# Minibinder design against a bacterial Wadjet anti-phage JetD domain-containing protein

Target sequence: MYIFCHGYFTPKEVYFLKKLSLIVSKECEFLHWGDMDFGGISIFLFIKDRIFEKLMPYRMGVADFEEALKKDAGIPLKASTREKLQKKDAGLLTELKEAILESDKTIEQERLL

Starting binder: MPPARTAEELFRRIKELARELGDDANIELERDDDGSFIVFLGSFFVIVNIVNGKPRVYLFDGAHLRELPRRVIRLLAQ

Predicted structure:
């Protein structure tokens, strides 16, 4: 847990985000749009677990991933992260994790703009 | 404290929260012409827009490109 906090947000940024969740209504949708790779999955899971329990992924599904591969936006999954990804409990992003491992490809989100 | 009831109250409270944390927090705020809020948080940004009278919060982990928030706002408006 300590390493993730230092790698993603400062304590003040986490505090800001937690307070933001109190300002918005309980009906507010919380969405995360990140890279479709080990890092983006890890960031999504951290935010959902620690900050926005109702967080849902945005355009990080298997259909989004497959569409991006058809547009030749995929880059090779690094061998150094493959084992980490295999061991990761990806929660709501489990199907995305499996698609990444099967294709041996990842997608950076800016390629989809 | 109850949730914000209007877009103007929401923006005011977000602005107040950022000011409470001080300049060394490096939290920057913008408001787009369509009324969306952009909050810069280090390498992340947050977009808050109002959809059918209700706020929706997007967290984006790619703020290394300065034009990304405006491109995302235009995409979301479609």
């Amino acid at each position: 847990m300590y390493i993730f906090c230092h790698g993603y947000f400062t304590p003040k940024e986490v505090y800001f985000l937690k307070k933001l969740s109190l300002i918005v209504s309980k009906e507010c949708e919380f969405l995360h749009w990140g890279d479709m790779d080990f890092g983006g999955i890890s960031i999504f899971l951290f935010i959902k677990d620690r900050i926005f329990e109702k967080l849902m992924p945005y355009r990080m599904g298997v259909a989004d991933f497959e569409e991006a591969l058809k547009k030749d936006a995929g880059i090779p999954l690094k061998a150094s992260t493959r084992e980490k990804l295999q061991k990761k409990d990806a929660g709501l992003l489990t199907e995305l994790k499996e698609a990444i491992l099967e294709s041996d490809k990842t997608i950076e989100q800016e390629r989809l703009l | 404290m109850p949730p914000a009831r209007t877009a103007e109250e929401l923006f005011r409270r977000i602005k107040e929260l950022a000011r409470e944390l001080g300049d060394d927090a490096n939290i920057e705020l913008e408001r787009d012409d369509d009324g969306s809020f952009i909050v810069f948080l280090g390498s992340f940004f947050v977009i808050v827009n109002i959809v059918n009278g209700k706020p929706r919060v997007y967290l984006f982990d790619g703020a290394h490109l300065r034009e990304l928030p405006r491109r995302v706002i235009r995409l979301l408006a479609q």

All structures and binding effects below come from computational prediction, not from laboratory tests.

## Strand 4 and helix 2

Bearing K54Y+F60E+R71E, the binder is predicted to bind far less strongly than the starting design, our reference. In the reference, Lys54 grazes target Glu27, Phe60 rests against target Trp33 and Gln109, and Arg71 hydrogen-bonds to the backbone of target Leu113. The new design has no reliable placement on the target. Glutamate can replace neither an aromatic face nor a hydrogen-bond donor, but the swaps' effects cannot be separated.

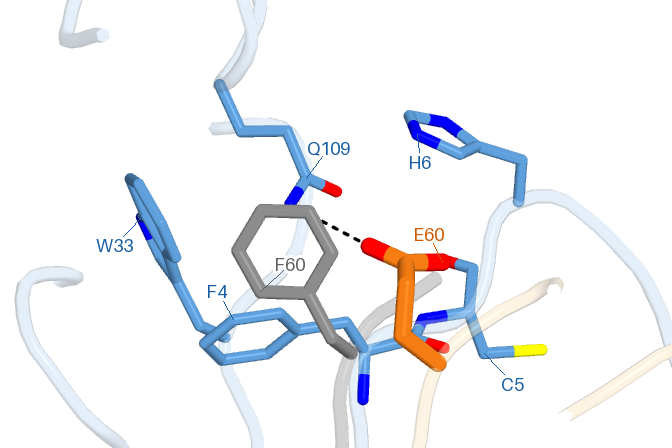
F60E near target Phe4, His6, Trp33 and Gln109, with the old side chain gray, the new one orange and target residues blue. Each close-up shows one of several predicted models, with close polar atoms joined by dashes; a bond that most other predictions lack is treated as absent in the text.

Versus the reference, K15R+L59V+D61R is predicted to bind worse. Binder position 15 in helix 1 stays off the target, but strand 4 relocates. Leu59 pairs its backbone with target Leu31 and Trp33, whereas Val59 pairs with target Phe4. Arg61 leaves Asp61's spot by target Ile43 and forms a salt bridge with target Glu13, while binder Arg71 loses its hydrogen bond. The new pairing seems a poor trade.

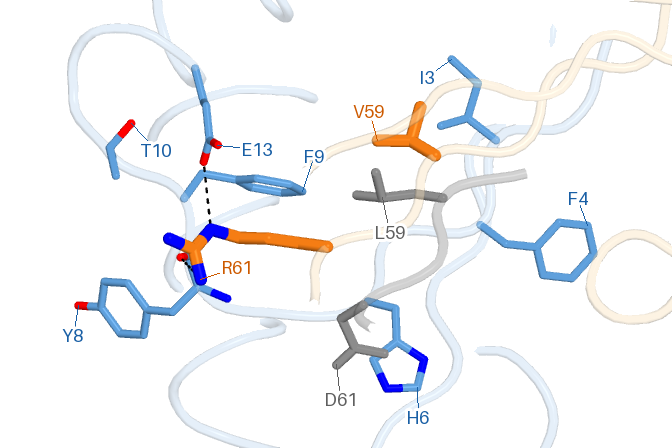
L59V and D61R near target Phe4, His6, Tyr8 and Glu13, with the old binder overlaid on the new pose.

With R71D in place, predicted binding falls. Binder Arg71 in helix 2 reaches target Leu113, but the short aspartate makes no lasting contact. Leu113 ends the target chain as given, so a negative charge may be unwelcome there. New contacts from binder His64 and Leu65 to target Glu110 do not compensate.

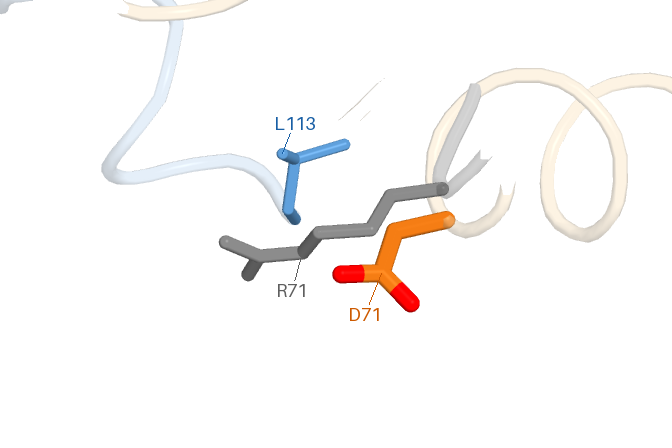
R71D beside target Leu113.

## Helix 1, strand 4 and nearby loops

For R13Q+L21F+V57L, the computed effect on binding is unfavorable. In helix 1, Gln13 keeps arginine's contact with target Ile23, while Phe21 stays on target Tyr15 and Phe16 but loses the backbone hydrogen bond to target Lys12. In strand 4, Leu57 trades target Cys28 for Leu20. Binder Ile14 also comes off target Phe16, suggesting that added bulk unseats the helix.

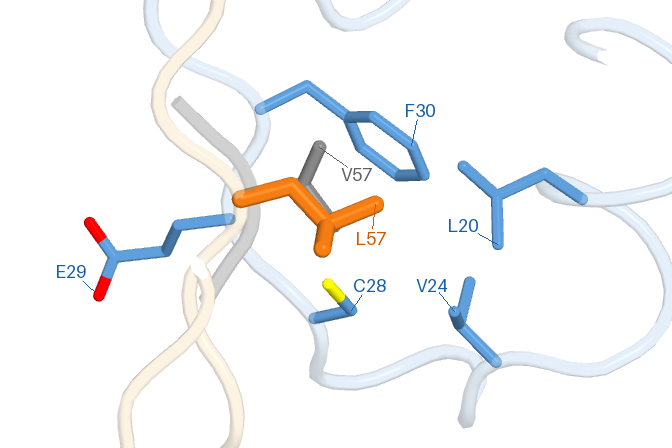
V57L among target Leu20, Cys28, Glu29 and Phe30.

Bearing L65I, the binder is expected to bind with about the same strength. Either isomer at this binder loop position only brushes target Glu110, so its shape probably matters little.

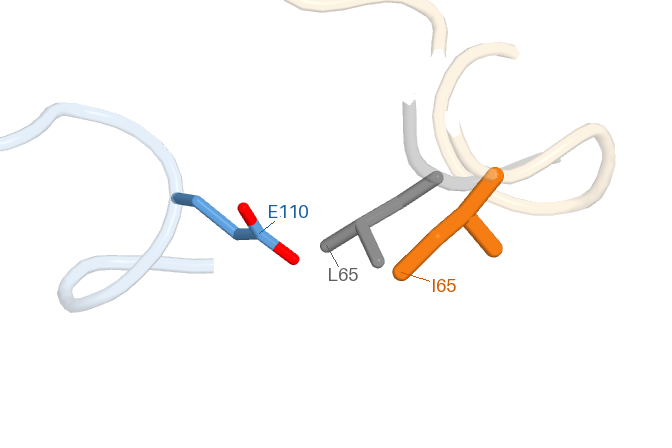
L65I beside target Glu110.

Against the reference, D61S is predicted to bind worse. Binder Asp61 in strand 4 lies against target Ile43. Serine keeps that contact and adds hydrogen bonds to target His32 and the Trp33 backbone. The contacts do not explain the decline: extra hydrogen bonds need not mean a better design.

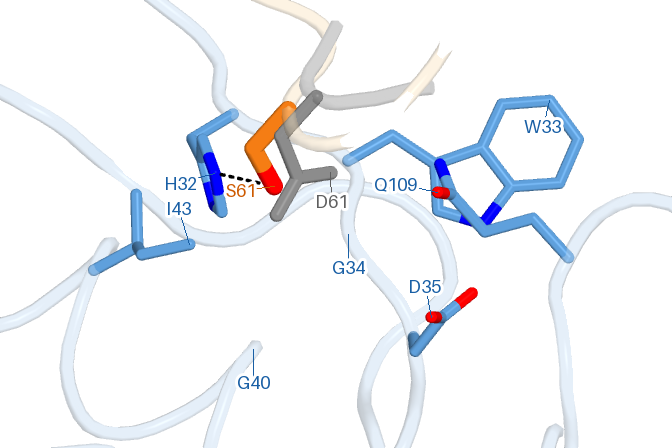
D61S near target His32, Trp33, Asp35 and Ile43.

With I27K in place, modelled binding drops. Ile27, in a binder loop, covers target Phe16, and lysine does not. Binder Ile14 also leaves that ring, and binder Asp24 loses its salt bridge to target Lys12. A charge here probably disrupts the hydrophobic cluster around Phe16.

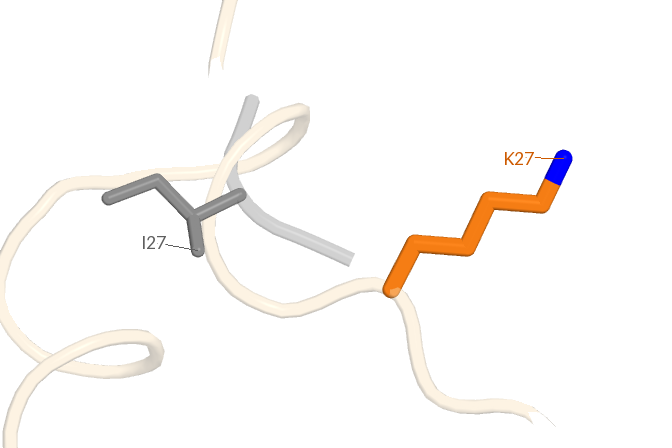
I27K, with the old binder overlaid on the new pose and no target residue near enough to draw.

The prediction for L10Y is unfavorable. Leu10 in binder helix 1 lightly touches target Ile23 and Val24, and tyrosine engages them more fully. The ring may be awkward to accommodate, though the contacts show no clear cause.

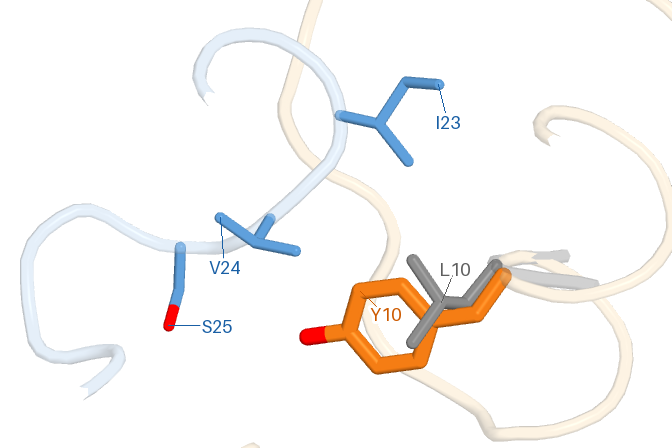
L10Y beside target Ile23, Val24 and Ser25.

Carrying K54H, the binder has essentially unchanged predicted strength. Histidine gives up Lys54's glancing contact with target Glu27, and binder Arg56 comes off target Leu31. This end of strand 4 appears tolerant.

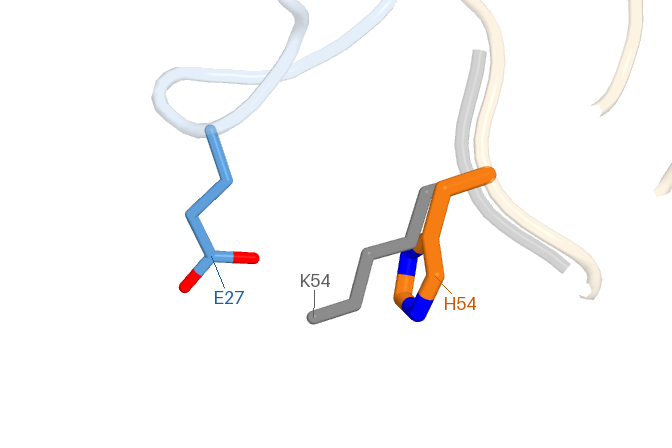
K54H near target Glu27.

Versus the reference, P3W+V39L+L41M is expected to bind worse. Near the binder's N-terminus, Trp3 adds target Ile23 to proline's contacts with Val24 and Ser25. In strand 2, Leu39 and Met41 keep their predecessors' partners, including target Phe16, but binder Ile14 loses that ring. Crowding is plausible, though no single swap can be blamed.

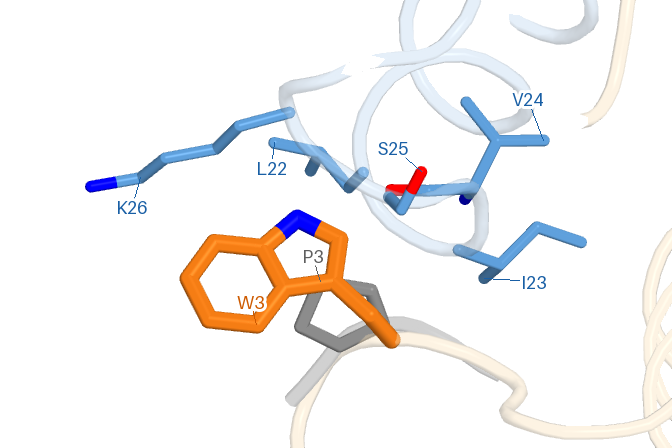
P3W beside target Ile23, Val24 and Ser25.

## The binder's sheet and its flanks

With L59V alone, predicted binding rises, and this design becomes the reference. Binder Val59 keeps leucine's backbone pairing with target Leu31 and Trp33 and its contacts with His32 and Ile47, and adds target Phe52. Binder Pro55 gains a backbone bond to target Glu29. Valine's preference for strands may steady the pairing. The earlier relocation therefore probably depended on the accompanying swaps, most plausibly D61R.

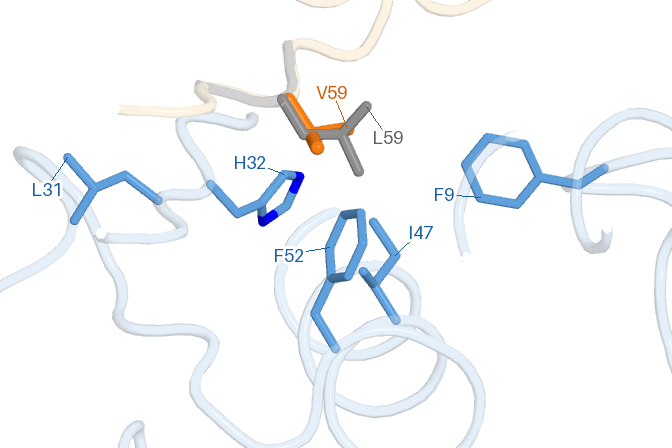
L59V among target Leu31, His32, Ile47 and Phe52.

For L10I+I27T+G62L, the computed call is strongly unfavorable. Binder position 10 shifts from target Ile23 to Val24, and Leu62 loses glycine's faint loop contact with target Glu110. Thr27 leaves target Phe16, and binder Gly42 loses its hydrogen bond to target Glu13. The loss at Phe16 echoes I27K, but the other swaps may contribute.

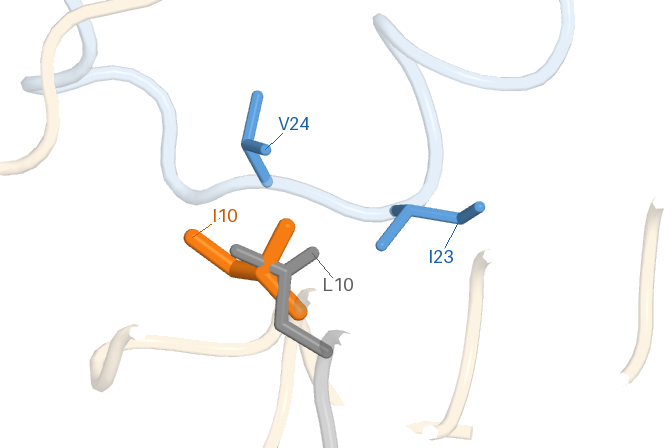
L10I beside target Ile23 and Val24.

Bearing F37I, the binder is predicted to bind more strongly, and the swap joins L59V in the reference. Neither side chain at this strand 2 position holds a contact with the target, and binder Leu10 comes off target Ile23. The contacts offer no explanation, although better packing within the binder is possible.

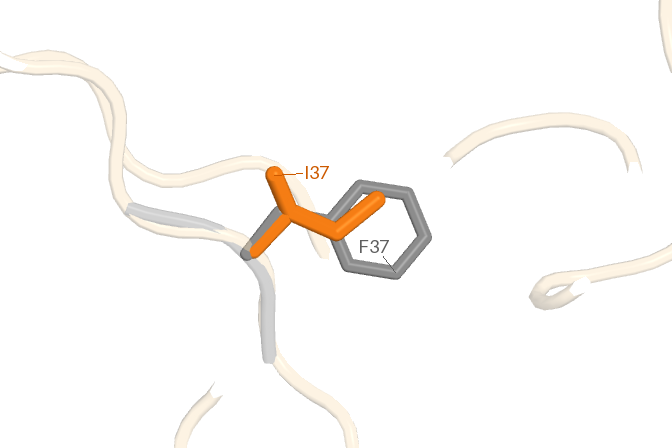
F37I, with no target residue near enough to draw.

Compared with the new reference, L41S+K54R+F60L is predicted to bind worse. Binder Ser41 hydrogen-bonds to target Glu13 but abandons leucine's contacts with Phe16 and Leu17. Arg54 sits closer to target Glu27 than lysine does, and Leu60 keeps target Trp33 but loses Gln109. Binder Phe44 also leaves target Tyr8 and Ile43. The polar gains likely fail to repay the lost hydrophobic cover.

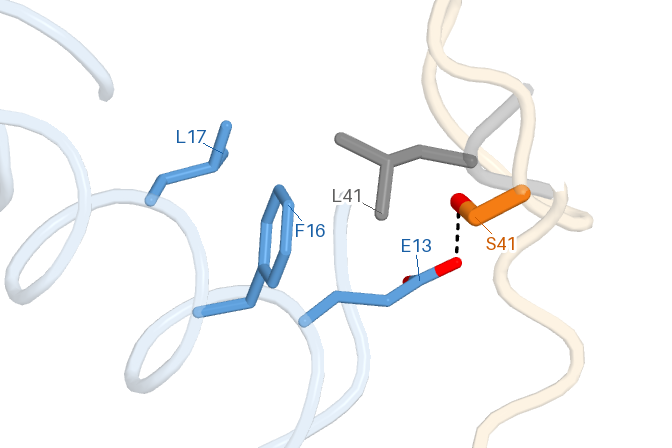
L41S beside target Glu13, Phe16 and Leu17.

## Helix 1 and the strand edge

With L21F in place, predicted binding weakens. Binder Phe21 still meets target Tyr15 and Phe16, but leans on Lys12 in place of the backbone hydrogen bond. Binder Ile14 and Ala25 lose target Phe16 and Lys12, respectively, just as in the earlier design containing L21F. The ring seems too bulky for this seam.

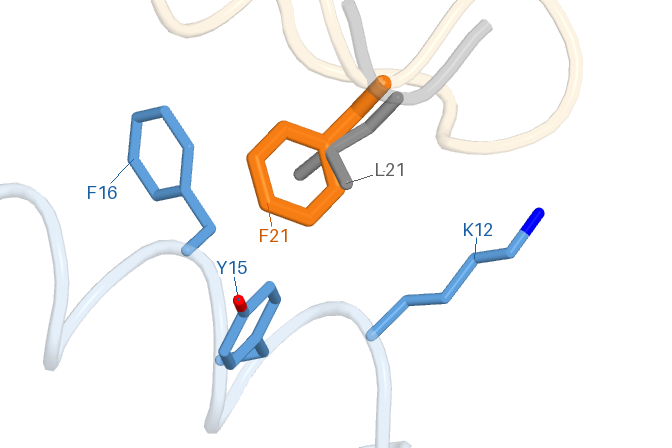
L21F beside target Lys12, Tyr15 and Phe16.

V57A comes out as unfavorable for predicted binding. Binder Val57 nestles among target Leu20, Cys28, Phe30 and Phe52. Alanine keeps the backbone pairing with target Glu29 and Leu31, but its side chain reaches only Phe30, probably leaving the pocket underfilled.

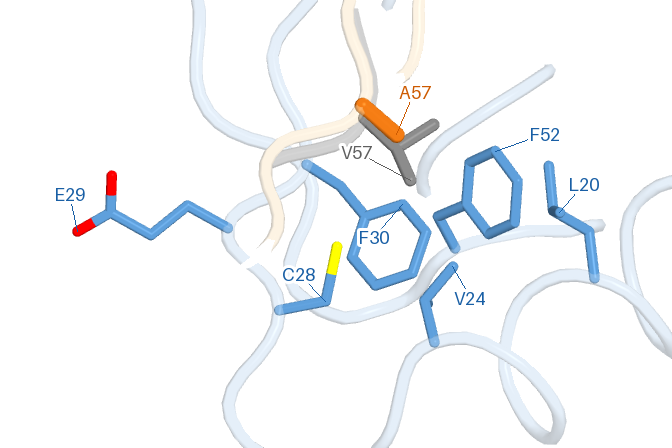
V57A among target Leu20, Cys28, Phe30 and Phe52.

Bearing S43K+P55Q+L76M, the binder is expected to bind more strongly, and all of these swaps enter the reference. In a binder loop, Lys43 skims target Gly7, where serine has no regular partner. In helix 2, Met76 keeps leucine's contact with target Tyr58. Gln55 in strand 4 gives up target Val24, retains Cys28 and the Glu29 pairing, and adds a hydrogen bond to the Ser25 backbone that proline cannot donate. That bond may help, but its contribution is not isolated.

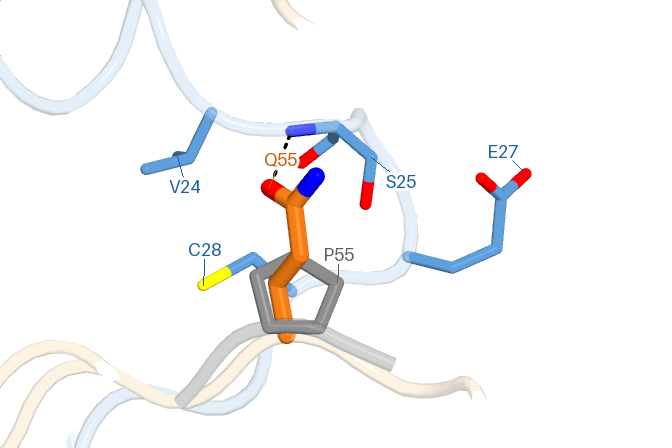
P55Q near target Val24, Ser25, Glu27 and Cys28.

Versus this reference, R56N is predicted to bind about equally well and is not kept. Binder Arg56 in strand 4 forms a salt bridge with target Glu29, while asparagine only skirts Cys28 and Glu29. The bridge appears dispensable, perhaps because water competes for it.

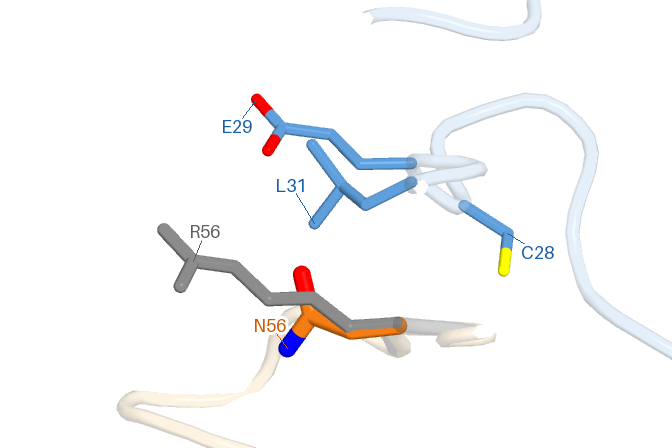
R56N near target Cys28, Glu29 and Leu31.

## What the target wants

The best design carries F37I+S43K+P55Q+L59V+L76M. It is predicted to bind far better than the start, with a confidently modelled interface.

Final binder: MPPARTAEELFRRIKELARELGDDANIELERDDDGSIIVFLGKFFVIVNIVNGKQRVYVFDGAHLRELPRRVIRLMAQ

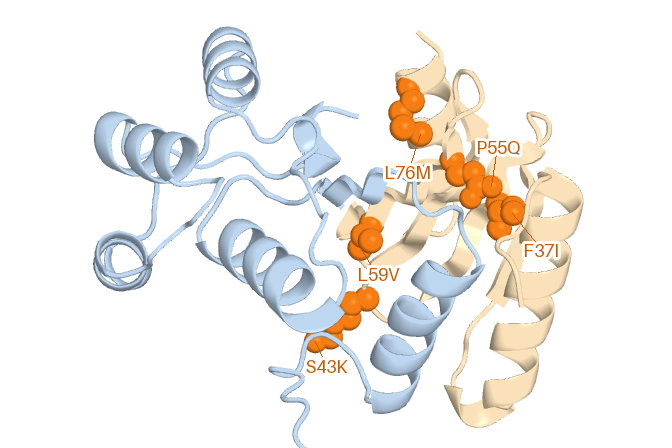
The final complex, with the target pale blue, the binder pale orange and side chains changed from the start as orange spheres.

The predictions favor a binder strand, positions 55 to 59, paired with the target backbone at Glu29, Leu31 and Trp33. Valine suits binder positions 57 and 59, and glutamine at 55 can reach target Ser25. Further along, the best design retains Phe60 against target Trp33 and Asp61, now hydrogen-bonded to target His32.

They also favor close-fitting aliphatic side chains around target Phe16, supplied by binder Ile14, Leu17, Leu21, Ile27, Val39 and Leu41. Binder Asp24 and Gly42 border this patch with polar bonds to target Lys12 and Glu13. Helix 2 offers Arg71 to target Leu113 and Met76 to target Tyr58. Away from the interface, isoleucine is preferred over phenylalanine at binder position 37, while positions 54, 56 and 65 tolerate the single swaps tried.

The models disfavor aromatic rings at binder positions 10 and 21, alanine at 57, serine at 61 and an acid at 71. Designs with polar residues at 27 or 41, or arginine at 61, also fare worse in prediction, although some of that evidence comes from combined swaps.